Engineer: The target is a Bet v I/Major latex protein domain-containing protein from Myrtoideae, possibly a single domain of it: MAQLVKVEAQVELESPAEKVFDIFRRKSYLFPEIAPHVVKDVKLVSGDWDSVGSVWLWTQCDSGSGKETFEAFDDETKSITFKCLDGVAMNFYKSLKSSLQFSPEGERCTAKAVLTYEKQNADVPDANKYLEFTRSLLISVDGYLLKA

The starting design is an 80-residue minibinder: SIYTPEEQEEEERLTERLIYYAAELMKLIKKRGDPKARKRMKEVRKILREILAKYSPKFVEHEEFQWFRELAERLIKRSE

A model of the two together, with the target as the first chain:
């Protein structure tokens, strides 16, 4: 039987919500520059960098590459959902989505990262490593914006 | 990263092999009623243990290694 599981984390960032959101929302091509220790490369496969349904190929420093799509966003709530389409993760998960929401706190923000996934079977570990990937990326974006 | 480029490349190669054999073991477990699958499971378990043993001790605290080690150990136990 398939089970849909959610795990989440919150990360406090020093940058304003709108600036952090904008990087994820429109400027994913910057990730190899922002976080070279996490992201080796990102290439547009189809669509645009900021359109729902666009597909891009991520190459991670730790393991392999995979395709993701920009599934949904809400500019008002500063939320984004990415869906894994292909790659290493699909060997072990039937589905894997990442959602980010940036809540303003004055000139700072809190990022809420939610992973939603279904394992191929019960022996697959929880998706903690994907949360850690997301946390590293968020911290790197924050540092990038503070130095700019 | 505290690792040299050479150490990182070796980890990547080991991880690619681990992913391949872990995926194979997952498929074999579904066929555990077949004697040929059980024989192959024994071979794949040995390969996975050998791969895990080749990782540098420096990688013990690495989150990606912990995830793959947990995966491999669970599959090995499930297949026994």
């Amino acid at each position: 039987m398939a089970q849909l599981v959610k795990v989440e984390a919150q990360v406090e960032l020093e940058s304003p919500a709108e600036k952090v959101f904008d990087i994820f929302r429109r400027k994913s091509y910057l990730f190899p520059e922002i976080a070279p220790h996490v992201v080796k490369d990102v290439k547009l496969v189809s669509g645009d960098w900021d359109s729902v349904g666009s597909v891009w190929l991520w190459t991670q420093c730790d393991s392999g590459s995979g395709k993701e799509t920009f599934e949904a966003f809400d500019d008002e709530t500063k939320s984004i959902t990415f869906k894994c389409l292909d790659g290493v993760a699909m060997n072990f998960y039937k589905s894997l989505k990442s959602s980010l929401q940036f809540s303003p706190e004055g000139e700072r923000c809190t990022a809420k990262a939610v992973l939603t996934y279904e394992k191929q079977n019960a022996d697959v570990p929880d998706a903690n490593k994907y949360l850690e990937f997301t946390r590293s990326l968020l911290i790197s974006v924050d540092g990038y914006l503070l130095k700019a | 990263s505290i690792y040299t480029p050479e150490e990182q490349e070796e980890e990547e190669r080991l991880t690619e092999r681990l992913i391949y054999y872990a995926a194979e073991l997952m498929k074999l477990i579904k066929k555990r009623g077949d004697p040929k699958a059980r024989k192959r499971m024994k071979e794949v378990r040995k390969i996975l243990r050998e791969i895990l043993a080749k990782y540098s001790p420096k990688f013990v605290e690495h989150e990606e290694f912990q995830w793959f080690r947990e995966l491999a150990e669970r599959l090995i136990k499930r297949s026994e």

Where do they meet?

Analyst: Binder helix 1 lies against target K40, V88 and F92. Helix 3 also covers F92, along with target D62, Y93, K129 and the loop carrying D123 and P125. All structures and outcomes here are computed, and none has been confirmed by experiment.

Engineer: The first variant is E11Y, in helix 1, where the glutamate has no stable contact with the target. What happens?

Analyst: It ranks better and becomes the parent sequence, the design on which further changes are made. The tyrosine finds no lasting partner either, but binder Q8 gains a hydrogen bond to target D62, and binder W67 meets target V124. The benefit may be indirect.

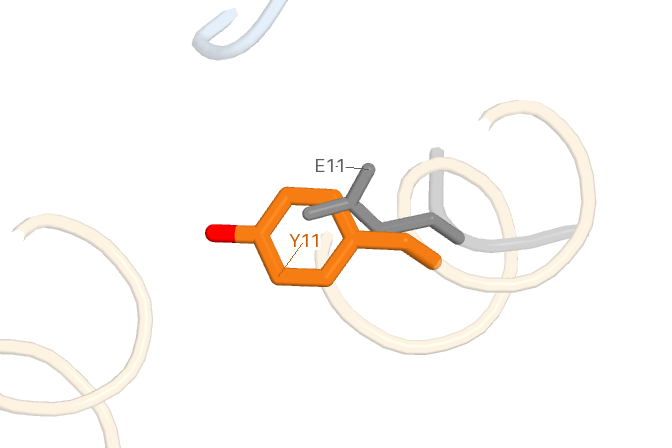
E11Y, with the old side chain gray and the new one orange; target residues, blue in other close-ups, are too distant to appear. Here and below, any dashes link polar atoms that lie close in one sampled model; the text counts only contacts that most of the models share.

Engineer: What about A23Q with R74E? The alanine touches target N91, while the arginine, in helix 3, rests against target D123 near the similarly charged K119.

Analyst: The pair comes out behind in the prediction and is dropped. The binder cannot be placed reliably. Glutamine might crowd N91, or glutamate might repel D123, but their effects cannot be separated.

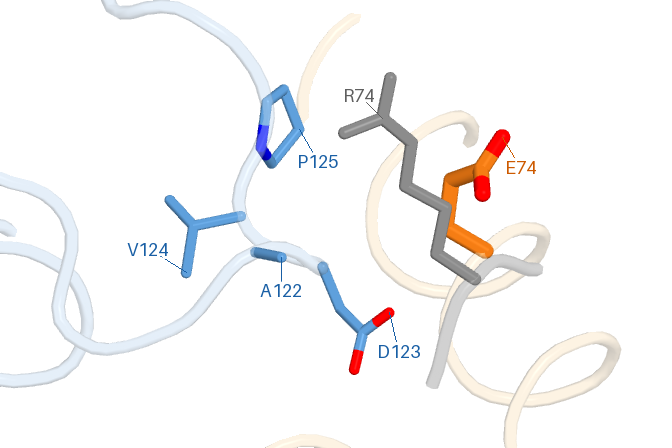
R74E beside target A122, D123, V124 and P125.

Engineer: And changing that same arginine alone, as R74N?

Analyst: The modelled interface improves, so N74 is kept. It still lies against target D123 and adds a hydrogen bond to its backbone. A short, neutral amide probably suits this loop because it can bond without repelling either D123 or K119.

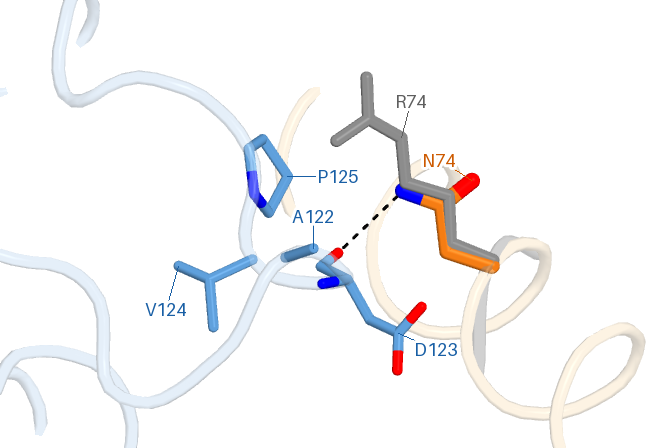
R74N beside target A122, D123, V124 and P125.

Engineer: Next is W67H with R78Y, both in helix 3. The tryptophan contacts target F92, Y93, V124, P125 and K129, with hydrogen bonds to Y93 and the D126 backbone. The arginine forms a salt bridge with target D123.

Analyst: This is predicted to be severely damaging, and the parent sequence stays. No trustworthy arrangement of the complex emerges. Shrinking the large ring, removing the salt bridge, or both could be responsible.

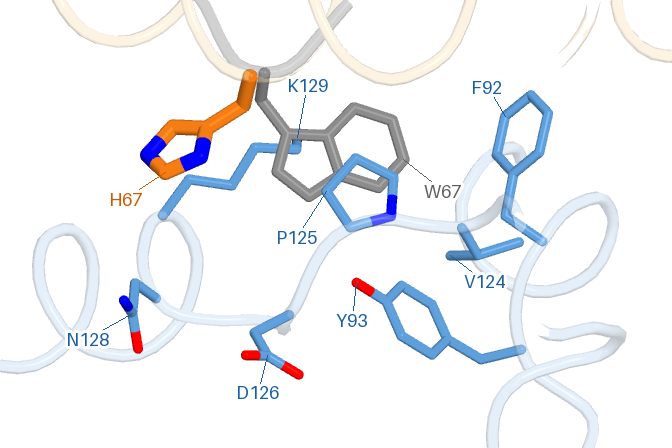
W67H, overlaid on the earlier design's pose, among target residues including F92, Y93, P125 and K129.

Engineer: How do F68V and L75E fare together? In helix 3, the phenylalanine only grazes target K129, and the leucine leans on target D123.

Analyst: They rank far worse and are discarded. The binder's position is too uncertain to describe new contacts. Placing an acid beside D123 is a plausible cause, though losing the aromatic ring may also matter.

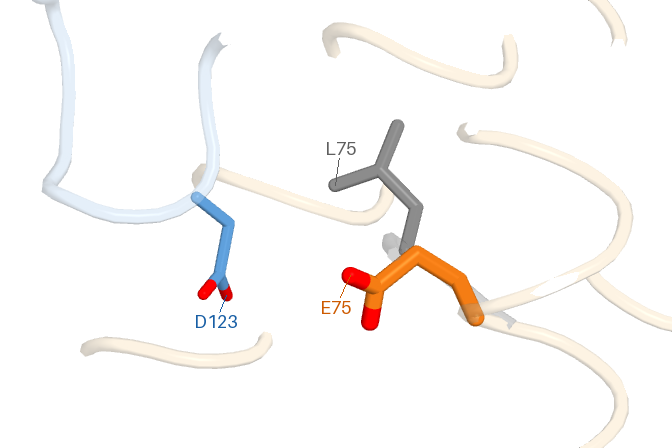
L75E next to target D123.

Engineer: Take E64F. This glutamate, early in helix 3, forms a salt bridge with target K129 but also presses against the acidic D62.

Analyst: It is tolerated, with no real gain, and is not adopted. The ring touches target D62, S63, K129, Y130 and F133, and binder H62 gains a hydrogen bond to D62, while binder E63 leaves target E132. The added packing may only offset the lost salt bridge.

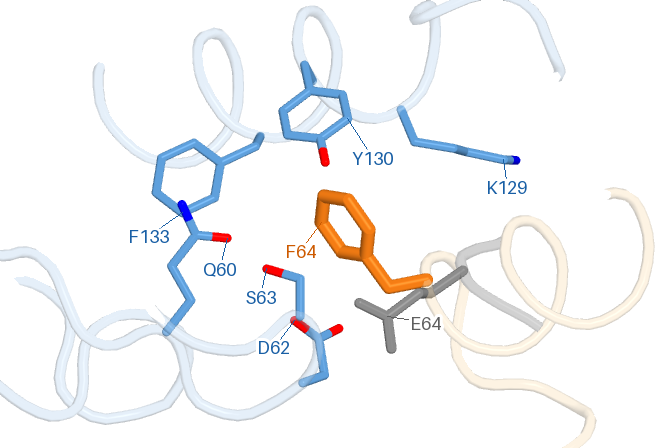
E64F among target Q60, D62, S63, K129, Y130 and F133.

Engineer: Further along that helix, binder E70 sits against target P125. What does E70L do?

Analyst: The ranking hardly moves, so E70 remains. Leucine meets the same proline, which suggests that this contact does not depend on charge.

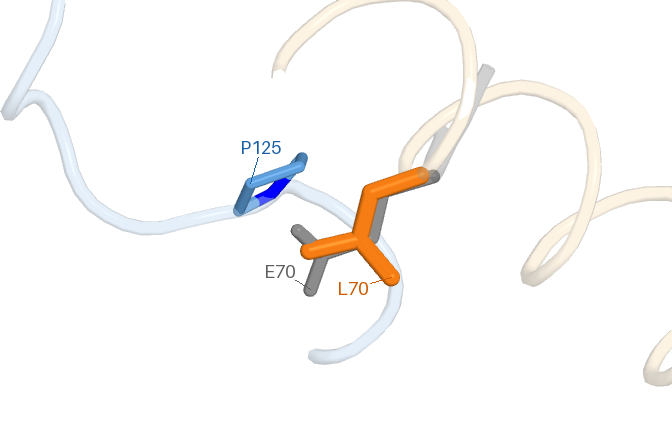
E70L next to target P125.

Engineer: Suppose E64S and F68H come together, replacing the glutamate between target D62 and K129 and the phenylalanine that brushes K129.

Analyst: That is predicted to be advantageous, and both enter the parent sequence. Serine hydrogen-bonds to D62 and touches K129, while histidine hydrogen-bonds to K129. Binder A23 gains contact with target F92, although binder W67 and L71 lose target V124. Trading charge repulsion for polar partners may explain the gain, but neither change can be credited alone.

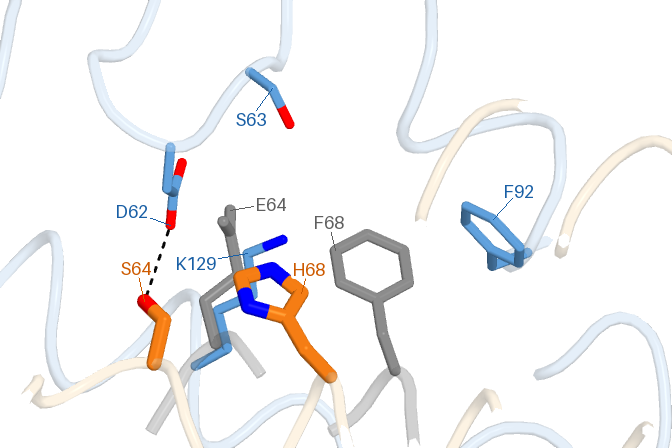
E64S and F68H with target D62, S63, F92 and K129.

Engineer: Back at the glutamate facing target P125, what about E70W?

Analyst: The modelled interface deteriorates sharply, and the change is rejected. Tryptophan spreads over target D123, V124 and P125, while binder N74 loses its packing against D123. Since leucine is tolerated here, the likely trouble is bulk that disturbs the fit against this loop.

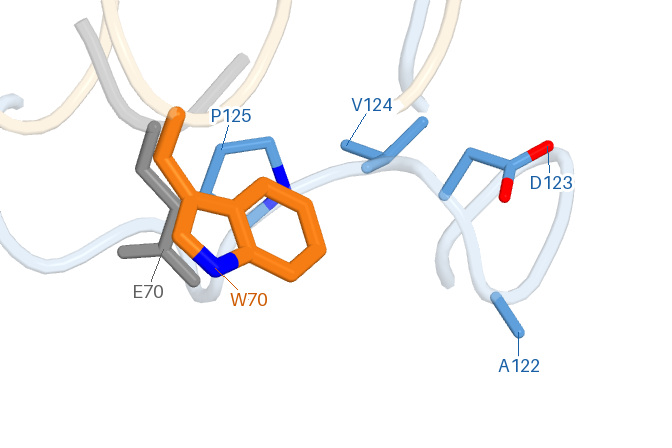
E70W beside target A122, D123, V124 and P125.

Engineer: In helix 1, binder I19 nestles against target V88 and F92. How does I19F compare?

Analyst: It comes out about level and is not kept. The ring holds both contacts and reaches target S63. However, binder A23 loses F92, and binder S64 loses its hydrogen bond to target D62, so gains and losses may cancel.

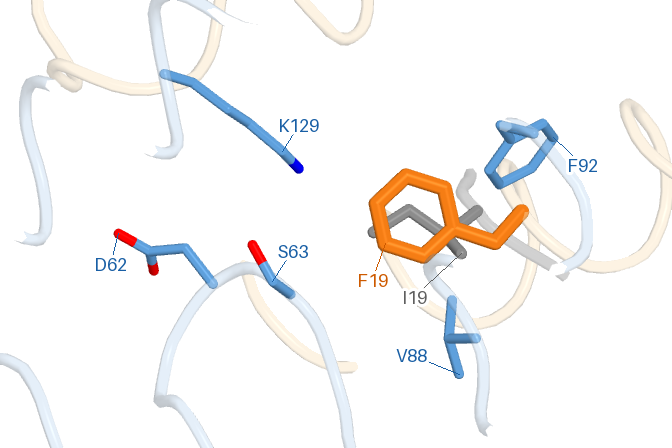
I19F among target D62, S63, V88, F92 and K129.

Engineer: And Y11F? In the current parent sequence, the tyrosine touches target D62.

Analyst: The prediction is essentially unchanged, and Y11 stays. Phenylalanine touches D62 too, so the hydroxyl appears dispensable.

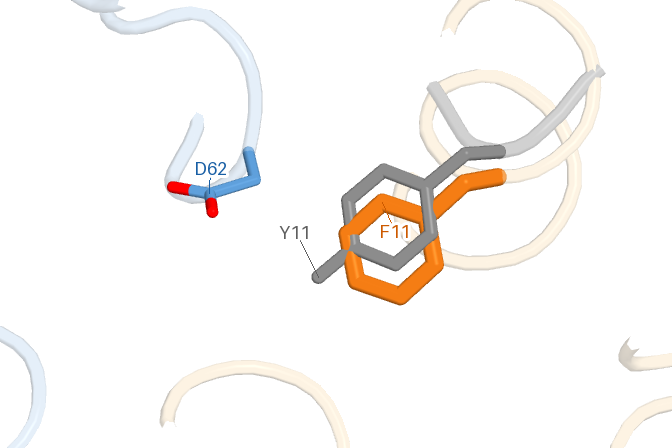
Y11F next to target D62.

Engineer: What of M26Q, where the helix 1 methionine lies against target F92, Q120 and V124?

Analyst: It ranks about the same, leaving M26 in place. Glutamine retains F92 and forms hydrogen bonds to target N121 and the N91 backbone. Those bonds plausibly compensate for the packing it gives up.

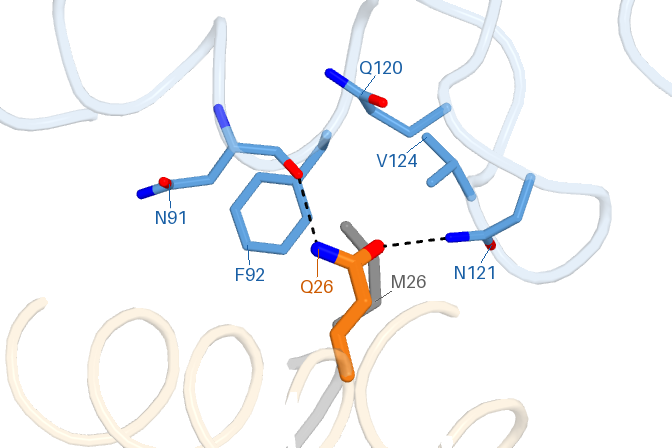
M26Q among target N91, F92, Q120, N121 and V124.

Engineer: I19P replaces the isoleucine on target V88 and F92 with proline. What follows?

Analyst: It is tolerated but brings no advantage, so it is set aside. Proline keeps both contacts, and binder Y20 reaches V88, while binder S64 loses its packing and H68 its hydrogen bond with target K129. Proline usually strains a helix, and the contacts do not clearly explain why no cost appears.

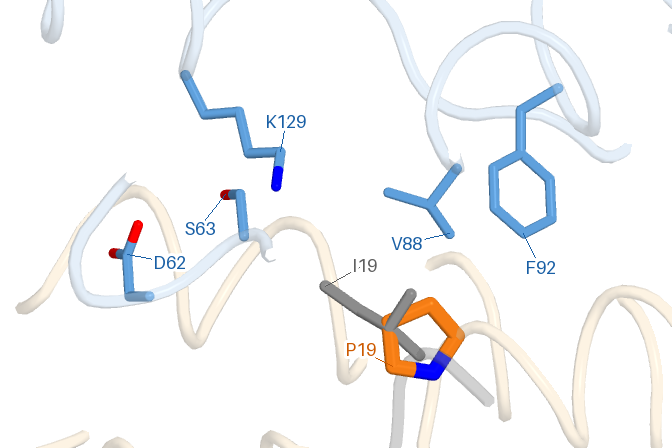
I19P among target D62, S63, V88, F92 and K129.

Engineer: Binder E12, in helix 1, makes a salt bridge with target K40 and touches C61. How does E12M do?

Analyst: It is expected neither to help nor to hurt, and E12 is retained. Methionine lies against both residues, and binder H68 gains a hydrogen bond to the target D62 backbone. The salt bridge seems replaceable.

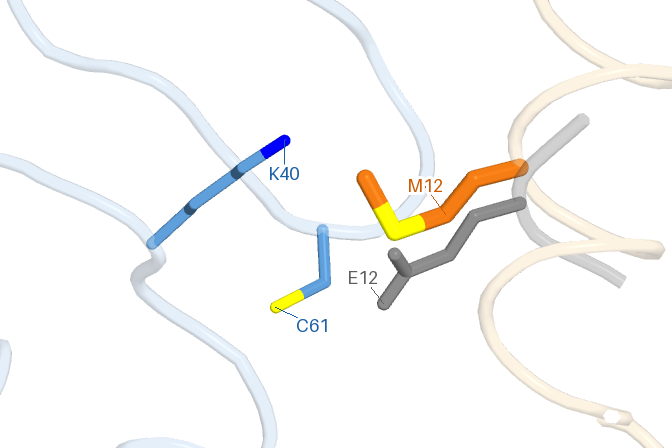
E12M beside target K40 and C61.

Engineer: What about S1A, at the binder's N-terminus, where serine makes no persistent target contact?

Analyst: The variant ranks level with the parent sequence and is not carried forward. Alanine has no regular partner either, presumably because it lies away from the site.

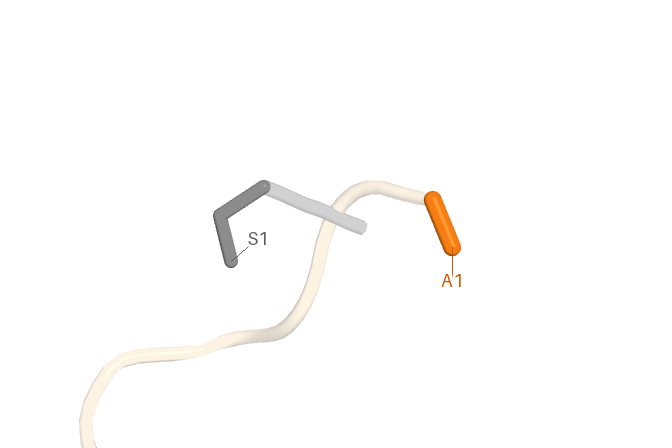
S1A, with the old binder overlaid on the new pose and no target residue near enough to draw.

Engineer: Consider I19L, again at the isoleucine facing target V88 and F92.

Analyst: It comes out ahead in the prediction and joins the parent sequence. Leucine contacts target S63, V88 and F92, and binder H68 gains a hydrogen bond to the target D62 backbone. Phenylalanine reaches the same residues without benefit, so leucine's advantage probably lies in a shape that fits without displacing neighbouring contacts.

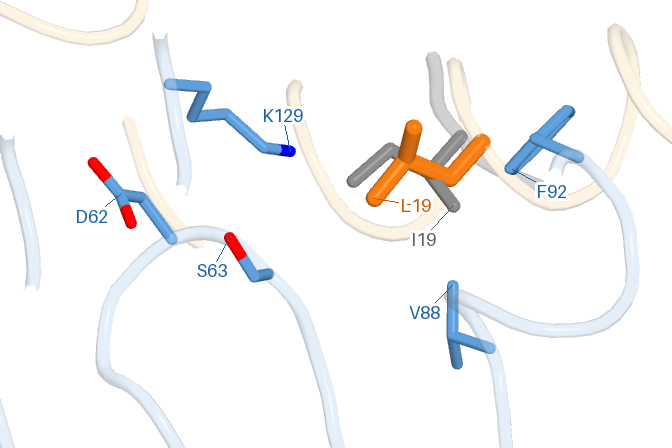
I19L among target D62, S63, V88, F92 and K129.

Engineer: And W67Q? The tryptophan now rests on target F92, Y93, P125 and K129, and still hydrogen-bonds to Y93 and the D126 backbone.

Analyst: That is expected to hurt badly, so W67 stays. Glutamine touches target N128 and K129 and bonds to their backbones, but gives up F92, Y93, P125 and D126. This change is made alone, and it suggests that a smaller polar group cannot replace the ring's broad packing.

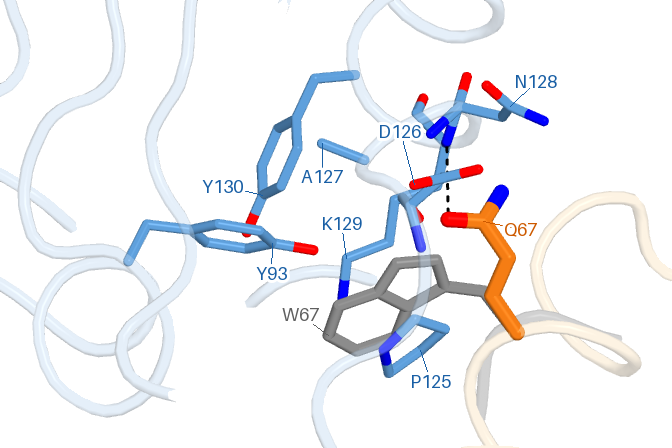
W67Q among target residues including Y93, P125, D126, N128 and K129.

Engineer: Which design is best overall?

Analyst: The one carrying E11Y, I19L, E64S, F68H and R74N. It ranks far better than the start, and its interface is predicted with confidence: SIYTPEEQEEYERLTERLLYYAAELMKLIKKRGDPKARKRMKEVRKILREILAKYSPKFVEHESFQWHRELAENLIKRSE

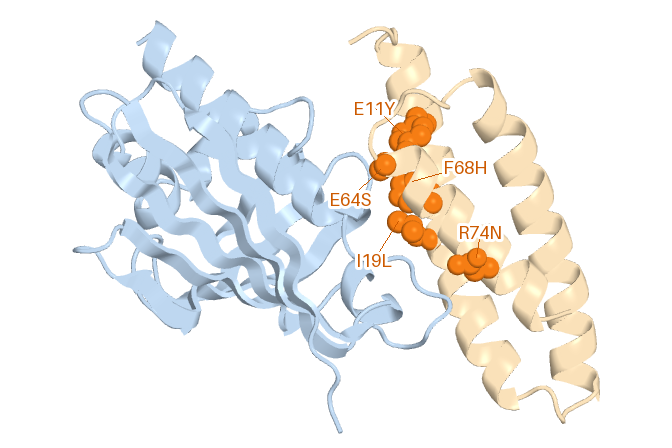
The final complex, with the target pale blue, the binder pale orange and side chains that differ from the start as orange spheres.

Engineer: So what does this target want from a binder?

Analyst: The predictions favor a hydrophobic centre over target F92 and P125. Binder W67 supplies a large ring that also hydrogen-bonds, with L71 packed alongside. From helix 1, A22, A23 and M26 surround F92, and leucine is the preferred side chain among those tried at position 19.

Around that centre, they favor polar partners: binder S64 and H68 together for target D62 and K129, and neutral N74 for the target D123 backbone, where binder L75 and R78 also make contact. Binder position 11 does equally well with tyrosine or phenylalanine, while 12 accepts methionine and 26 glutamine.

They disfavor shrinking W67 or placing tryptophan at 70. Acids at 74 or 75, facing target D123, also look risky, though that evidence comes only from paired changes. Extra contacts alone are a poor guide, since a bulkier side chain can add its own while its neighbours lose theirs.